Side-chain replacements in a minibinder against ferredoxin

Target, ferredoxin: MPLSDCIDACELAHRACTESVIHGMQQGGSAAEWELVQLLLDCADINETAADFMLRSSRLHHLTCQVAAEVSDKCASACEKLAKEDVRLKECAEACRRAATACRKTIKN

Starting minibinder: SPSPEMRKKINDARIEHKKELAEFLLEQKDKLSPEDKEKLERAIDILDNAEEKAEELSPEEKQAVSATVKAVVGEVLKSLLQ

A model of the two together, with the target as the first chain:
């Protein structure tokens, strides 16, 4: 199911972004930089919201998916820039890219 | 539309994850205000009750529980990051 794939991707990105904030609290360094943390929080929020709209079959889900796609790409770019050798941030970036791609496919419908 | 099984999967996972997050934040004892500690303890109680009654709650009710706790946990998390 195409919509179910998007829900799963958004849920994964939501969890990955949240866990990356926790990771920064524990490790410090670039993972704790406020600009990144703010973006992780935004990305976590919008992906959870996008998943919620889709779970409720909201007619407005394409709007939240549009925002989620854009925020997820920005979050992924920030994680990639700061990741260096940080596996947690690399995995977060991958989850965010997957969510952005899935959301864009959903918008086209 | 999303299947009932998918709604159950996502809702149950969210409740479990929010509980894990709330418990992690509660472990930050030296950084928590008394108000934030009480908020987290209440959130954990709500989530524990939802897990205990999981078979009785509708998907909508589970989602409402998760949303209520999300606001509380998010506020505490942001407070700790500042």
């Amino acid at each position: 199911m195409p919509l179910s794939d998007c829900i799963d991707a958004c849920e994964l990105a939501h969890r990955a972004c949240t866990e990356s904030v926790i990771h920064g609290m524990q490790q410090g360094g670039s993972a704790a930089e406020w600009e990144l943390v703010q973006l992780l929080l935004d990305c976590a929020d919008i992906n959870e919201t996008a998943a919620d709209f889709m779970l409720r079959s909201s007619r407005l889900h394409h709007l939240t998916c549009q925002v989620a796609a854009e925020v997820s790409d920005k979050c992924a770019s920030a994680c990639e820039k700061l990741a260096k050798e940080d596996v947690r941030l690399k995995e977060c970036a991958e989850a965010c890219r997957r969510a952005a791609t899935a959301c864009r496919k959903t918008i086209k419908n | 539309s999303p299947s009932p099984e998918m709604r159950k999967k996502i809702n149950d996972a969210r409740i479990e994850h929010k509980k894990e997050l709330a418990e992690f934040l509660l472990e930050q004892k030296d950084k928590l205000s008394p108000e934030d500690k009480e908020k987290l303890e209440r959130a954990i109680d709500i989530l524990d009750n939802a897990e205990e009654k999981a078979e009785e709650l509708s998907p909508e009710e589970k989602q409402a529980v998760s949303a209520t706790v999300k606001a509380v946990v998010g506020e505490v998390l942001k407070s700790l990051l500042q």

All structures and all gains or losses in binding described here are computational predictions, unconfirmed by measurement.

Step 1. The binder replacements K18F and Q63E are together predicted to weaken binding greatly. In the starting design, Lys18 on helix 1 forms a salt bridge with target Glu48, and Gln63 on helix 3 hydrogen-bonds to target Asp52. The variant cannot be placed reliably. Removing a positive charge and adding a negative one probably suits this acidic patch poorly, although the effects are not separated. The starting design remains the incumbent.

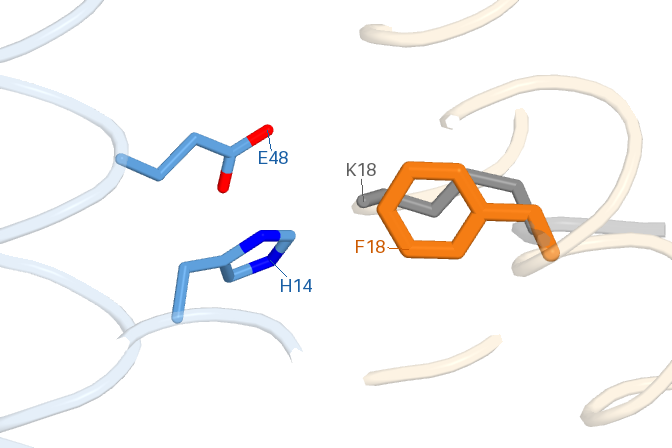
K18F beside target His14 and Glu48, with the old side chain in gray, the new one in orange and target residues in blue. These views use one predicted model apiece and draw its polar contacts as dashes; some don't hold up in repeat predictions, and the text doesn't count them.

Step 2. P2L leaves predicted affinity essentially unchanged. Like proline, leucine in the binder's N-terminal loop rests against target Ile7 and Leu55, suggesting that either nonpolar side chain serves. Contacts shift elsewhere without net benefit, and the replacement is not kept.

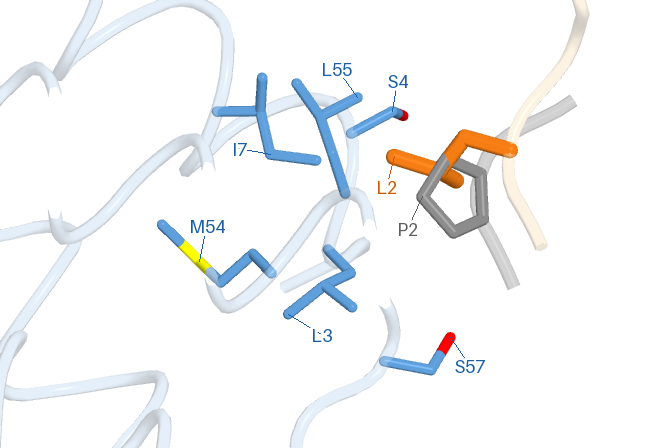
P2L with nearby target residues, including Ile7 and Leu55.

Step 3. With I10L, predicted affinity falls. Ile10 on binder helix 1 lies against target Ile7, Glu11 and Leu55, whereas the leucine variant has no dependable bound model. Because the side chains are similar in size and hydrophobicity, the site may prefer the β-branched shape of isoleucine, which is retained.

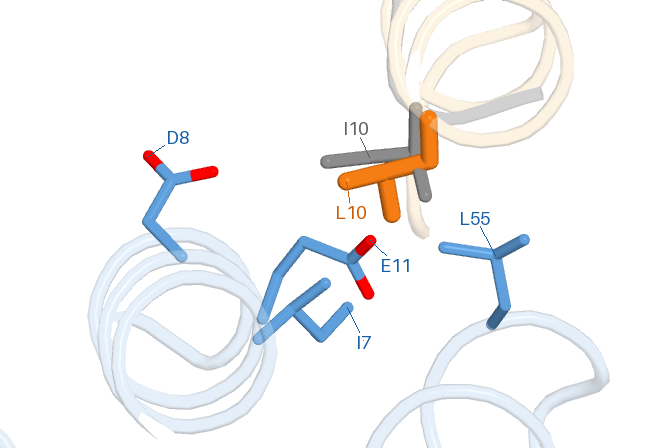
I10L among target Ile7, Asp8, Glu11 and Leu55.

Step 4. L77W underperforms the incumbent in silico. Leu77 on binder helix 3 only grazes target Val21, Ile22, Met25 and Leu41. Tryptophan matches the nonpolar character of this patch but may be too bulky for the space, an inference left open because the variant's placement is uncertain. The incumbent stands.

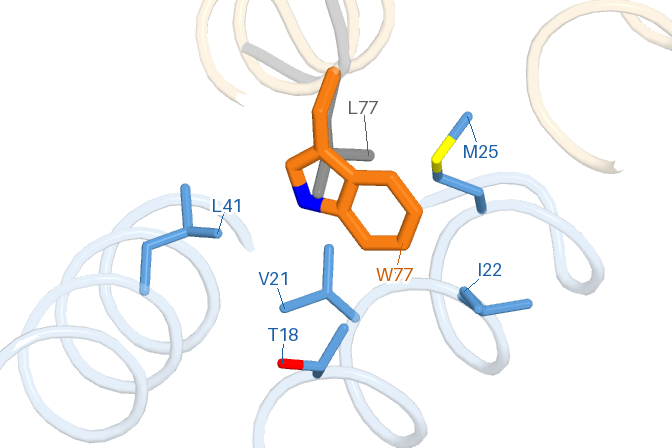
L77W facing target Thr18, Val21, Ile22, Met25 and Leu41.

Step 5. Combining M6L with L77K is predicted to impair binding. Met6 on binder helix 1 contacts target Ser4 and Ile7, and no trustworthy model shows the new contacts. The shorter leucine might lose that reach, or lysine at position 77 might be costly to bury beside the target's hydrophobic patch. Neither replacement is carried forward.

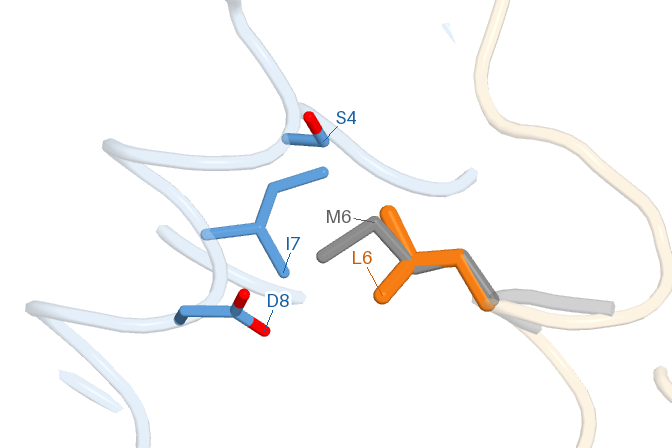
M6L near target Ser4, Ile7 and Asp8.

Step 6. The variant carrying M6R and K18E is predicted to bind worse. Its bound arrangement is unresolved, but glutamate at binder position 18 would turn the attraction to target Glu48 into repulsion. Arginine would also bring a charge to where binder Met6 meets target Ile7. Either could contribute, and both are discarded.

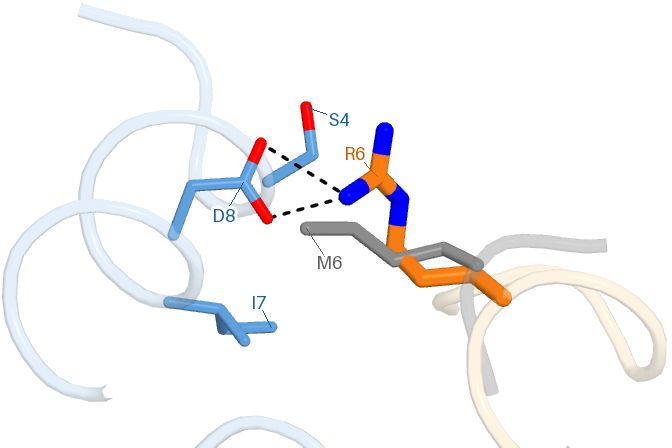
M6R near target Ser4, Ile7 and Asp8.

Step 7. S1H makes no appreciable difference to predicted binding. The binder's terminal serine only brushes target Ser57, while histidine hydrogen-bonds to it, and binder Arg14 loses its packing against target Glu11. An exposed hydrogen bond at a chain end may be worth little, since water competes for it. The incumbent is unchanged.

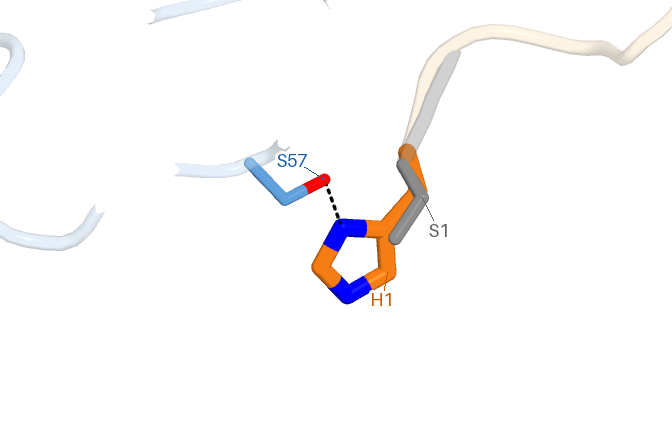
S1H next to target Ser57.

Step 8. L81F performs about as well as the incumbent in silico. Leu81, at the end of binder helix 3, contacts target Val21, Met25 and Val37. Phenylalanine keeps these partners and extends to target Ala32 and Trp34. The patch thus appears to accommodate an aromatic ring, but the broader contact brings no computed gain, and leucine stays.

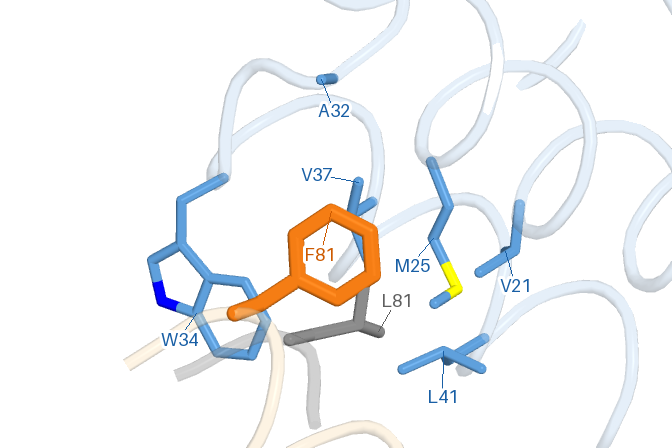
L81F against target Val21, Met25, Ala32, Trp34, Val37 and Leu41.

Step 9. Predicted affinity falls with L80Y. Both leucine and tyrosine at this position on binder helix 3 lean on target Met25, so the contacts do not explain the loss. The replacement is rejected.

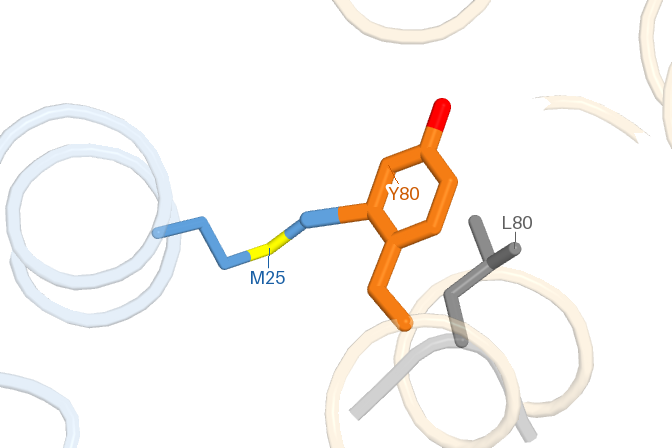
L80Y beside target Met25.

Step 10. K70S is predicted to strengthen binding greatly. Lys70 on binder helix 3 forms salt bridges with target Asp45 and Glu48, which serine scarcely reaches. However, binder Ser66 now hydrogen-bonds to target Glu48, and binder Arg14 and Gln63 settle against target His14 and Asp52, respectively. Some helix 1 contacts lapse, including the salt bridge from binder Lys9 to target Asp8. A plausible reading is that the smaller side chain lets helix 3 seat better, outweighing the lost charge pairs. This variant becomes the incumbent.

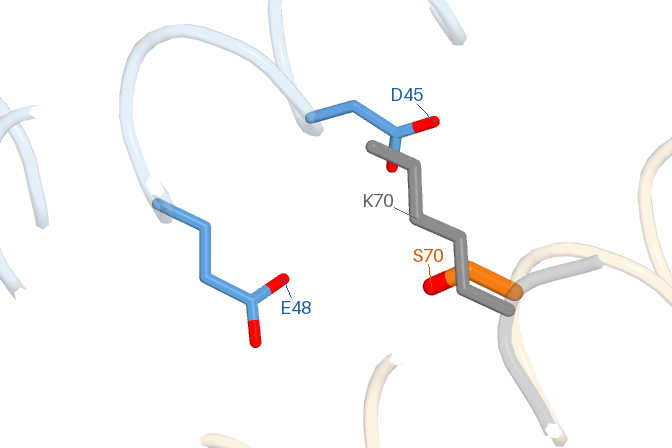
K70S near target Asp45 and Glu48, with the old binder superimposed on the new pose.

Step 11. K18F alone underperforms the new incumbent in silico by a wide margin. No reliable complex emerges, and phenylalanine cannot reproduce the salt bridge from binder Lys18 to target Glu48. Isolating this replacement suggests that it could also account for much of the loss in step 1, though Q63E remains untested alone. Lysine is retained.

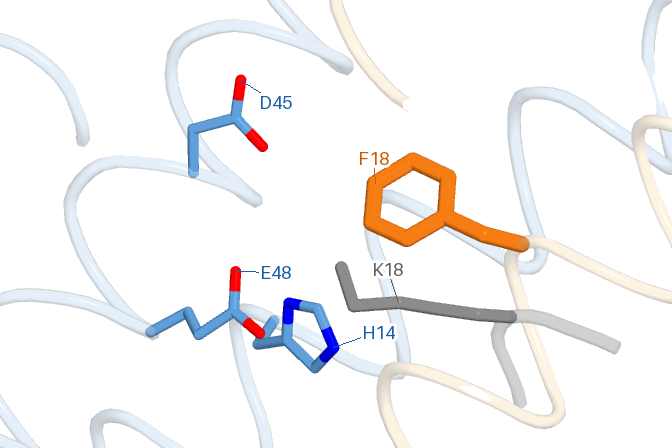
K18F with target His14, Asp45 and Glu48.

Step 12. With F24N and L81V, predicted affinity falls sharply. Phe24 on binder helix 1 covers target Ile22, Met25 and Gln26, whereas asparagine makes no lasting contact. Valine at binder position 81 keeps the incumbent's contacts with target Trp34 and Val37 and adds Met25. Loss of the aromatic ring therefore seems the likelier cause, although it is not isolated and other contacts also shift. The pair is dropped.

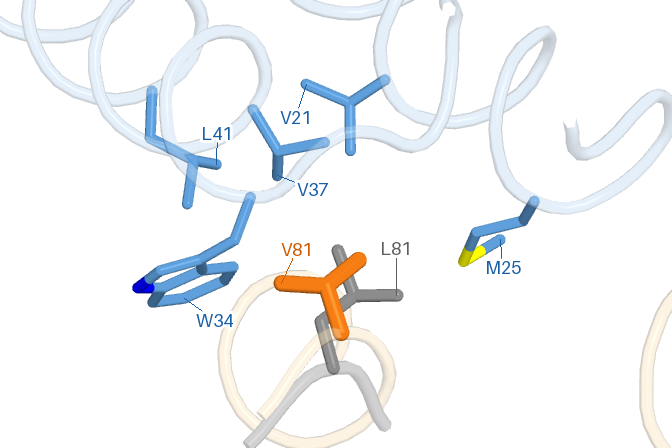
L81V near target Met25, Trp34 and Val37, with the old binder overlaid on the new pose.

Step 13. K18N together with F24I is predicted to impair binding severely. Binder Asn18 loses the salt bridge to target Glu48, and Ile24 only skims target Ile22 and Gln26, no longer reaching Met25. Binder Gln63 also disengages from target Asp52. Both new side chains are probably too short for their sites, and contacts regained along helix 1 do not compensate. Neither is adopted.

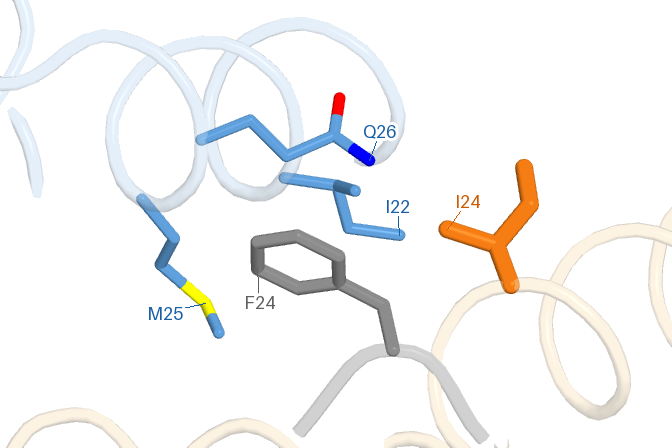
F24I opposite target Ile22, Met25 and Gln26.

Step 14. The L21F and L81Q variant is predicted to bind far worse. In the incumbent, Leu21 on helix 1 sits against target Thr18 and Ile22, and Leu81 against target Trp34 and Val37. The new contacts cannot be assigned with confidence. Crowding by phenylalanine and a polar amide on a nonpolar surface are both possible causes, and the incumbent is kept.

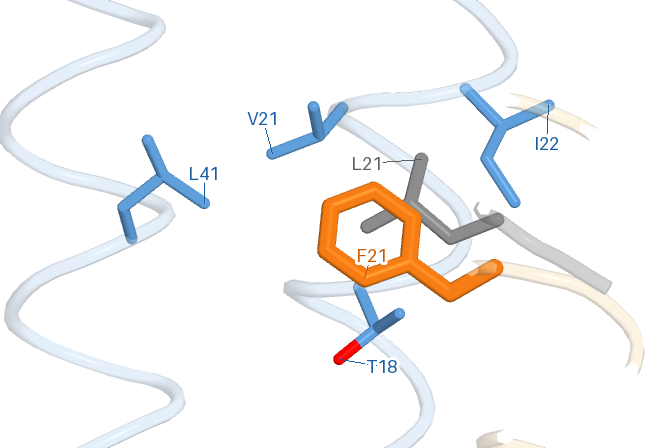
L21F among target Thr18, Val21, Ile22 and Leu41.

Step 15. With H17D, predicted affinity rises. His17 on binder helix 1 rests against target Arg15, and aspartate preserves that contact while adding a salt bridge. Binder Glu20 also gains contact with target Ile22. The new carboxylate lies close to target Glu19, but attraction to the arginine apparently outweighs this repulsion. H17D joins K70S in the incumbent.

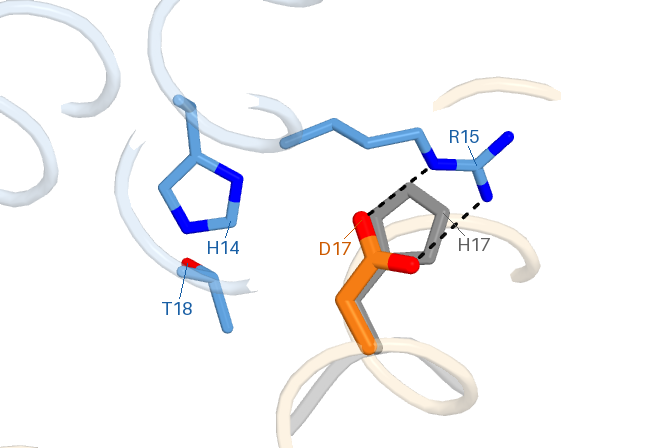
H17D beside target His14, Arg15 and Thr18.

Step 16. K62M and L77A, both on binder helix 3, are together predicted to improve binding. Neither lysine nor methionine at position 62 touches the target consistently. The incumbent's Leu77 contacts target Val21, Met25, Val37 and Leu41, while alanine only lightly meets target Trp34 and Val37. Binder Leu80 and Leu81 now engage target Met25, and binder Ser70 hydrogen-bonds to target Asp45, although some helix 1 packing is lost. Less bulk at position 77 may let its neighbors approach, but a contribution from K62M cannot be excluded. Both are carried forward.

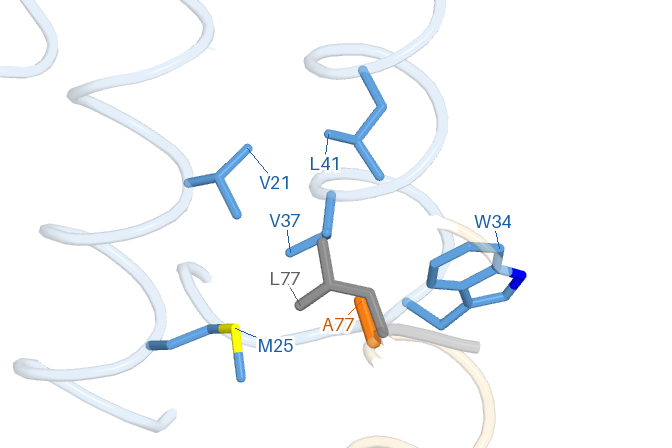
L77A facing target Val21, Met25, Trp34, Val37 and Leu41.

The best design overall carries H17D, K62M, K70S and L77A. Its interface is modelled with confidence, and it is predicted to bind far better than the starting design.

Final sequence: SPSPEMRKKINDARIEDKKELAEFLLEQKDKLSPEDKEKLERAIDILDNAEEKAEELSPEEMQAVSATVSAVVGEVAKSLLQ

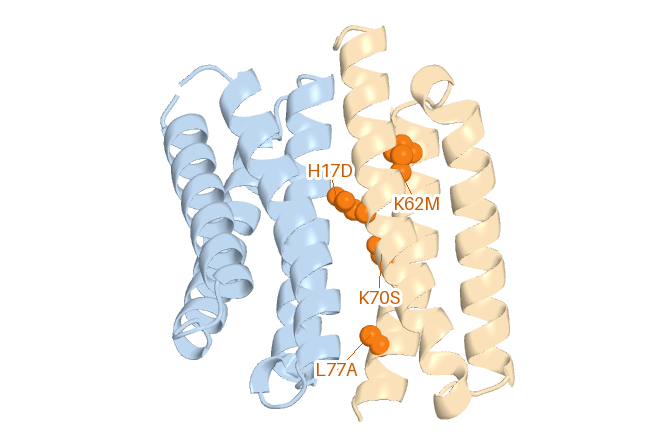
The final complex, with the target in pale blue, the binder in pale orange and side chains that differ from the start as orange spheres.

Against this ferredoxin, the predictions favor a binder whose helix 1 matches the local charge. Binder Arg14 pairs with target Glu11, Glu48 and Asp52, and binder Lys18 with target Glu48, while the binder's acidic Glu16 and Asp17 pair with target Arg15. Single replacements support lysine at position 18 and aspartate at 17; the roles of positions 14 and 16 rest on modelled contacts alone.

The predictions also favor nonpolar side chains of suitable shape: binder Ile10 on target Leu55, Leu21 and Phe24 over the target surface around Ile22, Leu80 on target Met25, and leucine or phenylalanine at 81 beside target Trp34 and Val37. Earlier along helix 3, small residues fare well. Binder Ser66 and Ser70 hydrogen-bond to target Glu48 and Asp45, respectively, and alanine is favored at 77, although it is tested only alongside K62M.

The computed outcomes argue against phenylalanine at binder position 18, leucine at 10, lysine at 70, tryptophan at 77 and tyrosine at 80. Less directly, paired replacements argue against giving up the ring at 24, or placing a charge at 77 or a polar side chain at 81. Added contacts do not by themselves raise predicted affinity, and even a salt bridge can be worth trading for a side chain that appears to fit better.